# Nanobody variants against 7,8-dihydroneopterin aldolase

The target was 7,8-dihydroneopterin aldolase from the PVC group.

Target sequence: MSSDRKTMDQIRLSRITLNTVIGVNPRERKTPQPVNVDLTLHLDLRAAGRRDRLRDTIDYAALVQRVRKVASKSHFRLLESLAEALAGLCLREKRVAAVDVTVEKPQALPGIGVAVTISRSR

Starting nanobody (numbered sequentially, as is the target): QVQLQESGGGLVQPGGSLRLSCIASGRTFDLLSMGWFRQVPGKERTFVSGILWEIGFRYYVNSVKGRFTISRDRAKNTVYLQMNSLKPEDTAVYYCAASTYDSDDDYWGQGTQVTVSS

Folding the sequences together gives this model.
């Protein structure tokens, strides 16, 4: 692990609500359900902050739209698989050195949500 | 507008193999995913396998995992489904499907018949 990642700047995209087909139970295989996603993008923001130019940072509005679209068309069984796919999507942004992805199924069990958090770096 | 053309279906004995191909044409610069569905007469079309176009992430319905392999050739805008260890219950019309980022509509091919019978 790079020692500089703990001090790297970040963009947090929180409370991304998606509808996706996910889960292994038969009833889950046909009906989309809500899933909550948090993304933390680790990157250097110094140039963007100093120059006030969009090209020096990530178009996070576009990224969120791609994330929503991938989820809406996906049929993963496991939260881990959805998280891996979303991490891969984030890391296509060349400026992003690492990403933390949390995917939560808020209705996994009665009164209990289940979440998976993964971290991936280039 | 994305147009899809399947090929590779046919009649095969149980335990045999077939390889389906699907070529995407038209406005393919914005592909999100490609994949395969199948349909038995009188039933809904069901998901078989898909691949996220940009990152190559592959996924399968449980009943075909280990027997079917999806792959892609981005240069040719082509998705493949290698179907091994075929069983009579795999008999269906197989449809290629594609999604793009710029539309909520899915695109579908015309289908190719796969029949597994002795």
């Amino acid at each position: 692990m790079s020692s500089d990642r703990k001090t790297m700047d970040q963009i947090r995209l929180s409370r991304i609500t998606l509808n996706t087909v996910i889960g292994v139970n038969p009833r889950e295989r046909k009906t989309p359900q809500p899933v909550n996603v948090d993304l933390t993008l680790h990157l250097d923001l110094r140039a963007a902050g100093r120059r006030d130019r969009l090209r020096d940072t990530i178009d996070y509005a576009a990224l969120v739209q791609r994330v929503r679209k991938v989820a809406s068309k996906s049929h993963f069984r496991l939260l881990e698989s959805l998280a891996e796919a979303l991490a891969g999507l984030c890391l296509r942004e060349k400026r992003v050195a690492a990403v933390d992805v949390t995917v939560e199924k808020p209705q996994a069990l009665p009164g209990i949500g289940v979440a998976v958090t993964i971290s991936r770096s280039r | 507008q994305v147009q899809l053309q399947e090929s590779g279906g046919g009649l095969v004995q149980p335990g045999g193999s077939l390889r389906l191909s699907c070529i995407a044409s038209g406005r393919t610069f914005d592909l999100l995913s490609m994949g395969w569905f199948r349909q038995v007469p009188g039933k809904e079309r069901t998901f078989v396998s898909g691949i996220l176009w940009e990152i190559g992430f592959r996924y399968y319905v449980n009943s075909v995992k280990g027997r079917f392999t999806i792959s892609r050739d981005r240069a040719k805008n082509t998705v493949y489904l290698q179907m091994n260890s075929l069983k009579p219950e795999d008999t269906a019309v197989y449809y290629c499907a594609a999604s793009t980022y710029d539309s909520d509509d899915d695109y579908w091919g015309q289908g190719t018949q796969v029949t597994v019978s002795s």

All structures and outcomes below were computed, and none was measured in a laboratory.

## E54->D/S99->D

The first variant shortened an acidic side chain in the binder's CDR2 and added one in CDR3. The starting design had no reliable pose, so neither original residue had assignable contacts. Following E54->D/S99->D, the complex was predicted to be less stable. The variant also lacked a dependable pose, leaving the decline unexplained, and the start remained the running best.

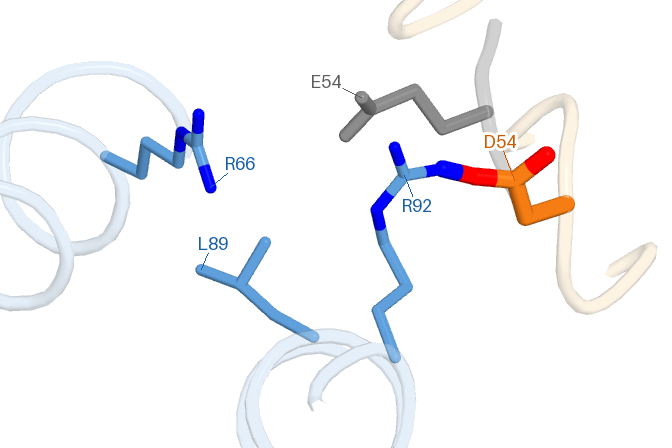
E54->D with target R66, L89 and R92, showing the old side chain in gray, the new one in orange and target residues in blue. Here and below, any dashes link polar atoms that lie close in one sampled model; the text counts only contacts that most of the models share.

## E54->T/Y101->D/D104->R

These mutations removed a CDR2 charge, replaced a CDR3 aromatic with an acid and reversed a nearby charge, again at positions without established contacts. The combination seemed unfavorable to predicted binding and was dropped. Neither design settled convincingly on the target, so no structural reason could be given.

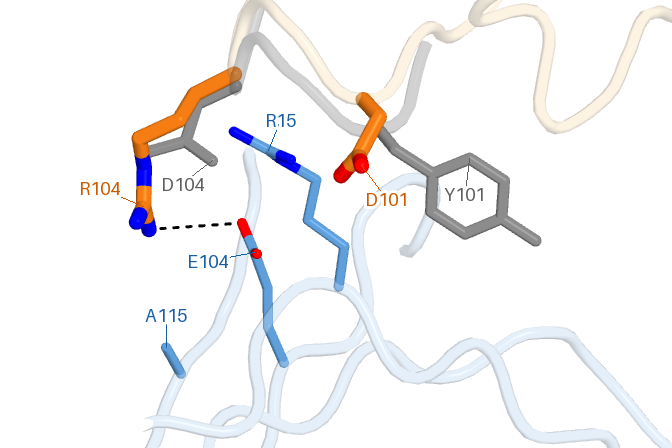
Y101->D/D104->R with target R15, E104 and A115, the old binder superposed on the new pose.

## L52->I/R58->T

Two CDR2 residues with no assignable partners were exchanged for β-branched ones, removing a positive charge. The model indicated improved binding, and this variant became the running best.

A credible pose emerged in which binder I52 lay against target V70, while binder T58 made no consistent contact. Isoleucine may have suited the hydrophobic valine, and losing arginine may have eased the approach to a basic surface, but the two effects were not separated.

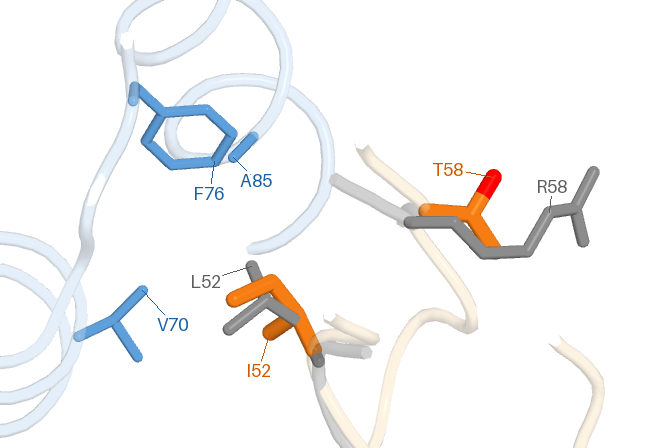
L52->I/R58->T with target V70, F76 and A85.

## F57->N

F57, in the binder's CDR2, rested on target F76, E84 and A85. Following its replacement by the smaller, polar asparagine, the modelled complex was much less stable. No reliable pose remained, suggesting that this version of the binder depended on the ring's hydrophobic contact. F57 was retained.

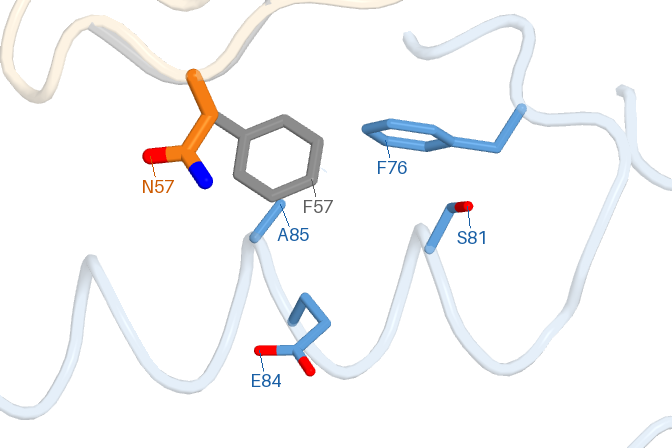
F57->N with target F76, S81, E84 and A85, superposed on the earlier pose.

## Y101->R

Y101, in the binder's CDR3, lay along target R66, K69 and V70. Arginine here appeared strongly unfavorable to predicted binding and was not kept. The pose became uncertain, plausibly because a positive charge had been placed beside two basic target residues.

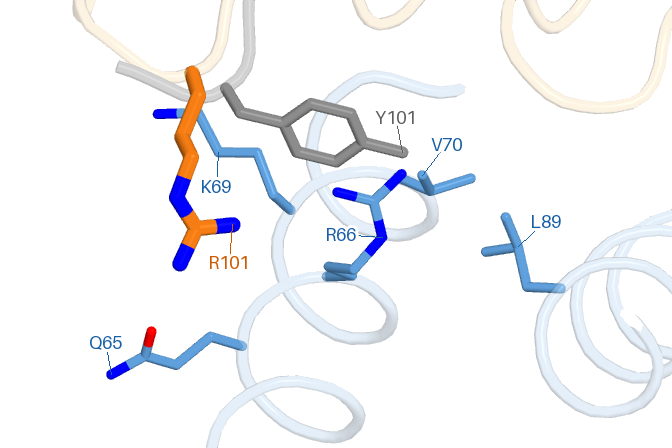
Y101->R with target Q65, R66, K69, V70 and L89, superposed on the earlier pose.

## F57->Y/S103->E

This variant added a hydroxyl to binder F57, which contacted target F76, E84 and A85, and replaced CDR3 residue S103, which had a backbone hydrogen bond with target K69. The model predicted severely impaired binding, and the running best stood.

The binder could no longer be placed reliably. The hydroxyl may have fitted poorly near target E84, or glutamate may have disturbed CDR3; either could have been responsible.

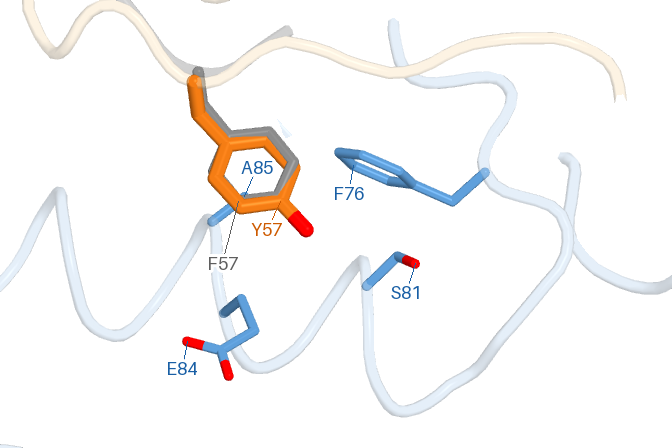
F57->Y with target F76, S81, E84 and A85.

## Y59->F/S99->T

Binder Y59, in CDR2, touched target H75 and F76, and binder S99 touched target K73. Following removal of a hydroxyl from the first and addition of a methyl to the second, predicted stability fell sharply. Neither mutation was kept. No dependable pose survived these conservative changes, hinting that at least one site had little steric or polar tolerance.

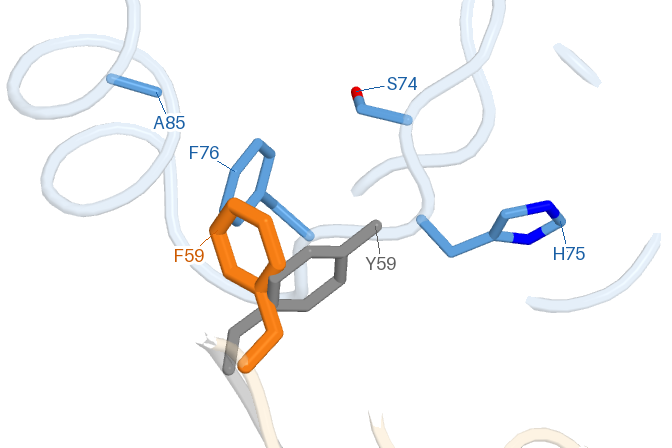
Y59->F with target S74, H75, F76 and A85, superposed on the earlier pose.

## Y59->L/Y101->F/D106->L

Binder Y59 contacted target H75 and F76, binder Y101 contacted target R66, K69 and V70, and CDR3 residue D106 formed a salt bridge with target K73. Making all three more hydrophobic seemed highly unfavorable to computed binding, and the variant was discarded.

Its pose was unresolved. Leucine could not supply the salt bridge, which offered one explanation, although both tyrosines had changed too.

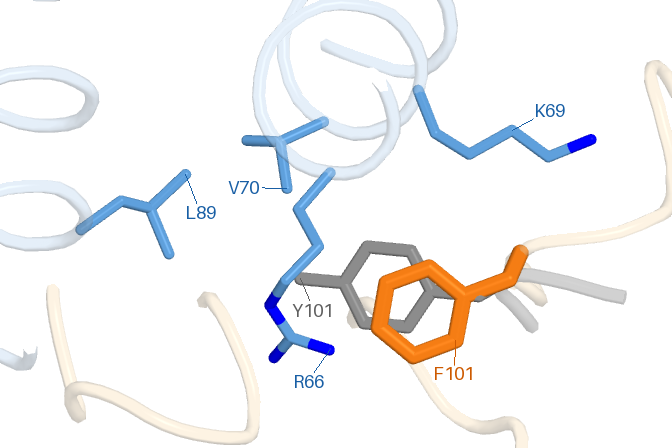
Y101->F with target R66, K69, V70 and L89, superposed on the earlier pose.

## Y101->L

The binder's tyrosine against target R66, K69 and V70 was replaced by leucine alone. The model indicated improved binding, and the variant became the running best.

Binder L101 lay against target Q65 and R66 and had a backbone hydrogen bond with K69. Elsewhere, binder Y59 gained a hydrogen bond to the target H75 backbone, while binder N62 lost one to target R77. The site apparently accepted an uncharged side chain without a ring, and the gain may partly have reflected a small shift across the interface.

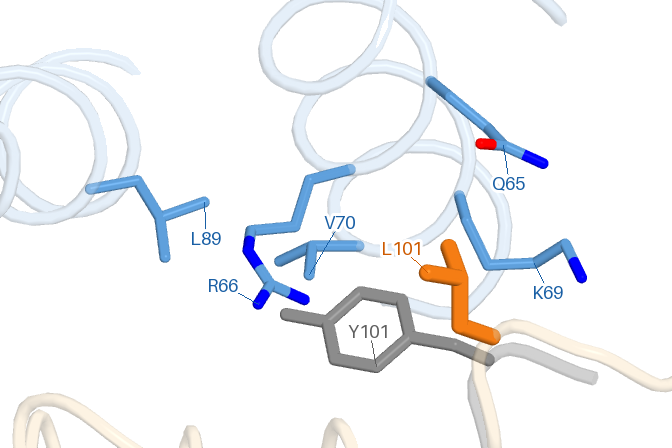
Y101->L with target Q65, R66, K69, V70 and L89.

## F57->N with L101

Asparagine was tested again in the updated binder, where F57 still contacted target F76, E84 and A85. Following F57->N, the complex was predicted to be far less stable, and the mutation was rejected. The pose again became unreliable, so leucine at binder position 101 evidently did not compensate for the missing ring.

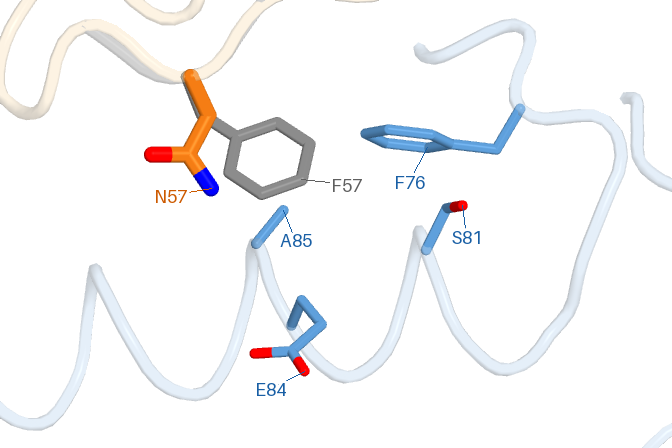
F57->N in the L101 binder with target F76, S81, E84 and A85, superposed on the earlier pose.

## F57->H

Histidine offered a smaller, more polar ring in place of binder F57 against target F76, E84 and A85. It seemed strongly unfavorable to modelled binding, and phenylalanine stayed. No convincing pose was found, suggesting that in this background a ring alone could not replace the hydrophobic surface.

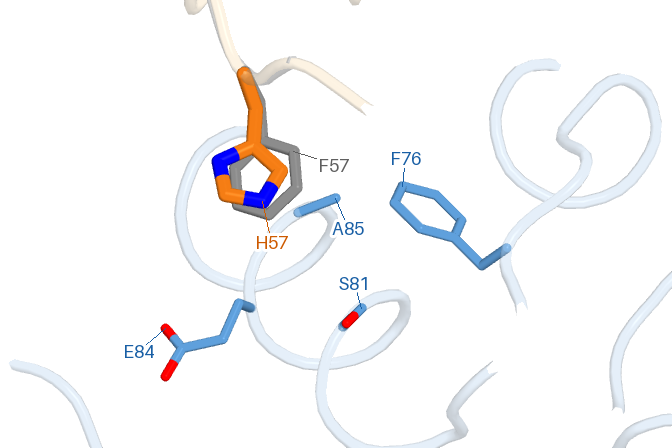
F57->H with target F76, S81, E84 and A85, superposed on the earlier pose.

## Y59->F/D105->N/D106->A

Binder Y59 now touched target S74, H75 and F76 and hydrogen-bonded to the H75 backbone. In CDR3, D105 had no persistent partner, whereas D106 paired with target K73. The model predicted greatly impaired binding for the triple mutation, which was dropped.

The pose was no longer trustworthy. Removing a hydroxyl and two negative charges opposite a basic surface probably cost useful polar interactions, though their shares were unknown.

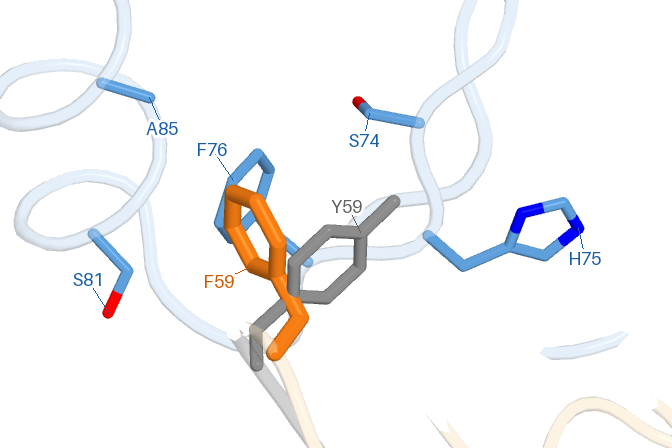
Y59->F with target S74, H75, F76, S81 and A85, superposed on the earlier pose.

## I55->T/Y59->W

Binder I55, in CDR2, nestled against target A85, G88, L89 and R92, while binder Y59 lay on the target's S74–F76 loop and bonded to its backbone. Following I55->T/Y59->W, computed stability dropped steeply, and the running best was unchanged.

The variant had no reliable pose. Threonine may have been too polar for the largely nonpolar helical patch, or tryptophan too bulky for the loop.

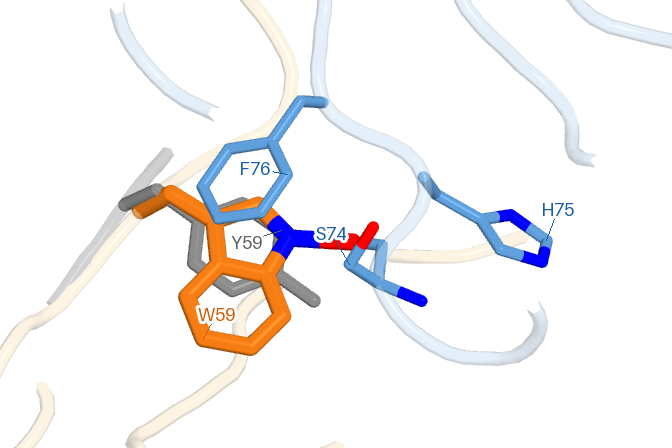
Y59->W with target S74, H75 and F76.

## L32->V

L32, in the binder's CDR1, contacted target K69 and V70. Shortening it to valine appeared favorable to predicted binding, and this variant became the running best.

Binder V32 kept both partners, while the backbone hydrogen bond between binder L101 and target K69 disappeared. The contacts did not explain the gain, although a compact side chain may have fitted the helix better.

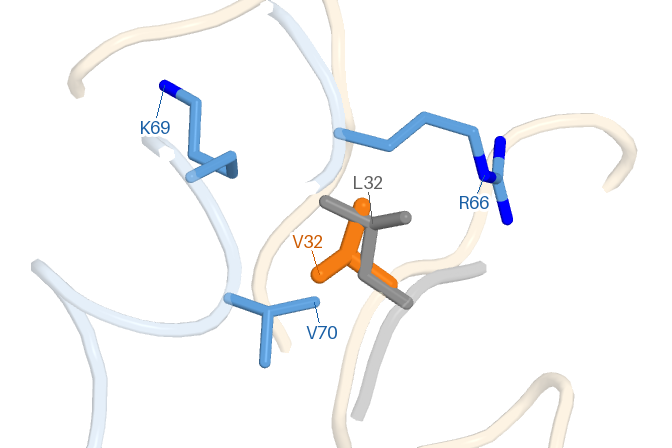
L32->V with target R66, K69 and V70.

## S33->T/F57->N/L101->Y

Binder S33, in CDR1, had no consistent contact; F57 touched target F76, E84 and A85; and L101 touched target Q65 and R66. The model indicated improved binding, and all three mutations entered the running best.

Binder T33 reached target K73, N57 contacted target F76 and A85, and the restored Y101 lay on target R66 and K69. Binder Y59 lost its hydrogen bond to target H75, and binder D106 lost its packing against target K73 but retained the salt bridge. Asparagine had twice been disruptive alone, so V32 and T33, absent on both occasions, may have made the ring dispensable. No single mutation could be credited.

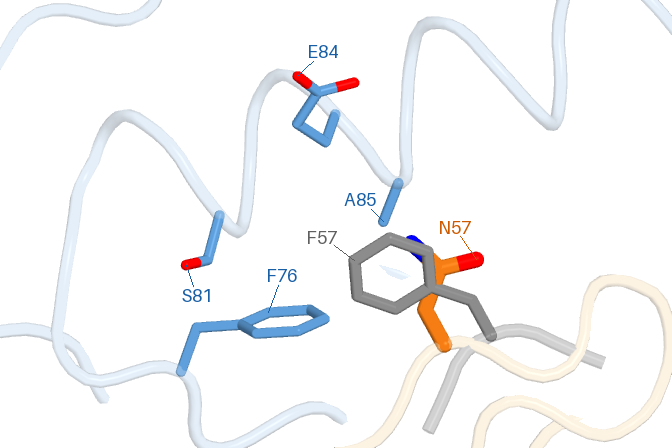
F57->N with target F76, S81, E84 and A85.

## I52->L/N57->Y/S99->K

Binder I52 contacted target V70 and F76, N57 contacted target F76 and A85, and S99 contacted target K73. Following these three substitutions, the complex was predicted to be much less stable, and none was kept.

No dependable pose remained. The new lysine may have been repelled by target K73, but leucine at binder position 52 and tyrosine at 57 had also appeared in earlier designs with uncertain poses.

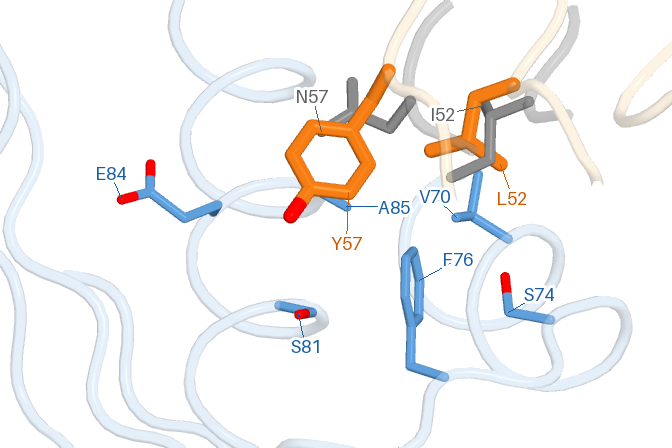
I52->L/N57->Y with target V70, S74, F76, S81, E84 and A85.

## T33->Q/N57->F

This variant lengthened binder T33, which touched target K73, and restored phenylalanine in place of N57, beside target F76 and A85. The pair seemed largely inconsequential for predicted binding, so the running best was retained.

Binder Q33 hydrogen-bonded to the target K73 backbone, and F57 added contact with target E84. Binder Y59 regained its bond to the target H75 backbone, while binder N62 lost its bond to target R77. The two combinations appeared to be comparable ways of covering this surface.

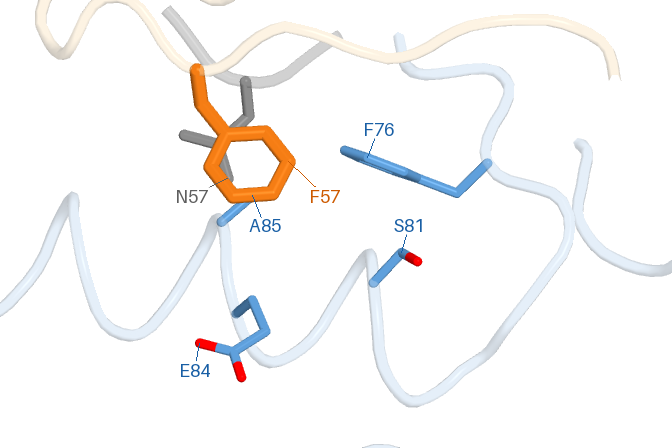
N57->F with target F76, S81, E84 and A85.

## T33->M/S99->K

Binder T33 and S99, both against target K73, were replaced by longer side chains. The model predicted severely impaired binding, and the variant was discarded. Its pose was unresolved. Charge repulsion from target K73 would fit both variants carrying S99->K, although crowding by methionine could not be excluded.

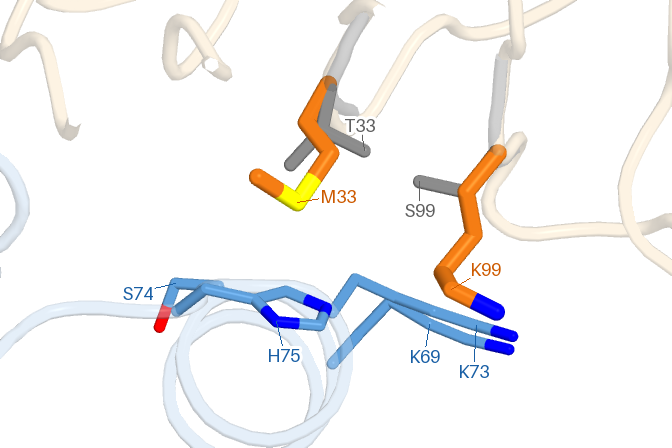
T33->M/S99->K with target K69, K73, S74 and H75, superposed on the earlier pose.

## Final design and target preferences

The best design overall came from the S33->T/F57->N/L101->Y variant and differed from the start by L32->V/S33->T/L52->I/F57->N/R58->T. Its predicted binding was far better, with a confidently modelled interface.

Final sequence: QVQLQESGGGLVQPGGSLRLSCIASGRTFDLVTMGWFRQVPGKERTFVSGIIWEIGNTYYVNSVKGRFTISRDRAKNTVYLQMNSLKPEDTAVYYCAASTYDSDDDYWGQGTQVTVSS

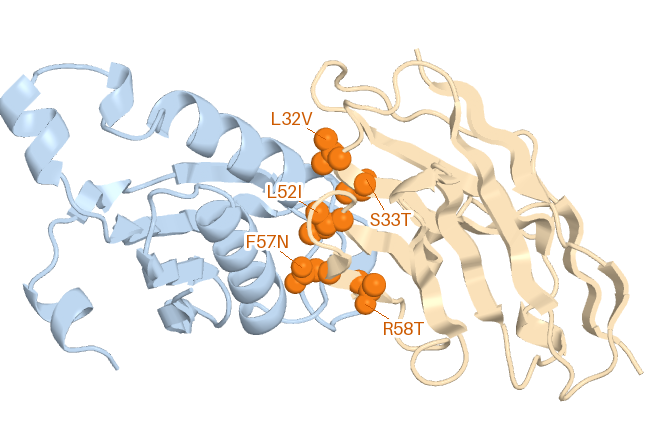
The final complex, with the target in pale blue, the binder in pale orange and side chains differing from the start as orange spheres.

The predictions favored compact hydrophobic residues against the target's helices: binder V32 on K69 and V70, I52 on V70 and F76, and I55 on A85, G88, L89 and R92. Binder Y59 and framework F47 met the target loop around H75, and N62 bonded to target R77. Every variant replacing Y59 fared much worse, though each carried other mutations. Binder position 57, facing target F76, accepted phenylalanine, and asparagine only alongside V32, T33 and Y101.

Acidic binder residues complemented the target's basic side chains in the model: D104 paired with K69, D106 with K73, E54 with R92 and framework E44 with K30. Binder R74 remained a like charge near target R92. Small polar residues suited binder positions 33 and 99 beside target K73, with glutamine also tolerated at 33 alongside F57. Position 101, beside target R66 and K69, accepted tyrosine or leucine.

The predictions argued against arginine at binder position 101 and, from combined mutations only, against lysine at 99, tyrosine at 57 and loss of the D106 charge.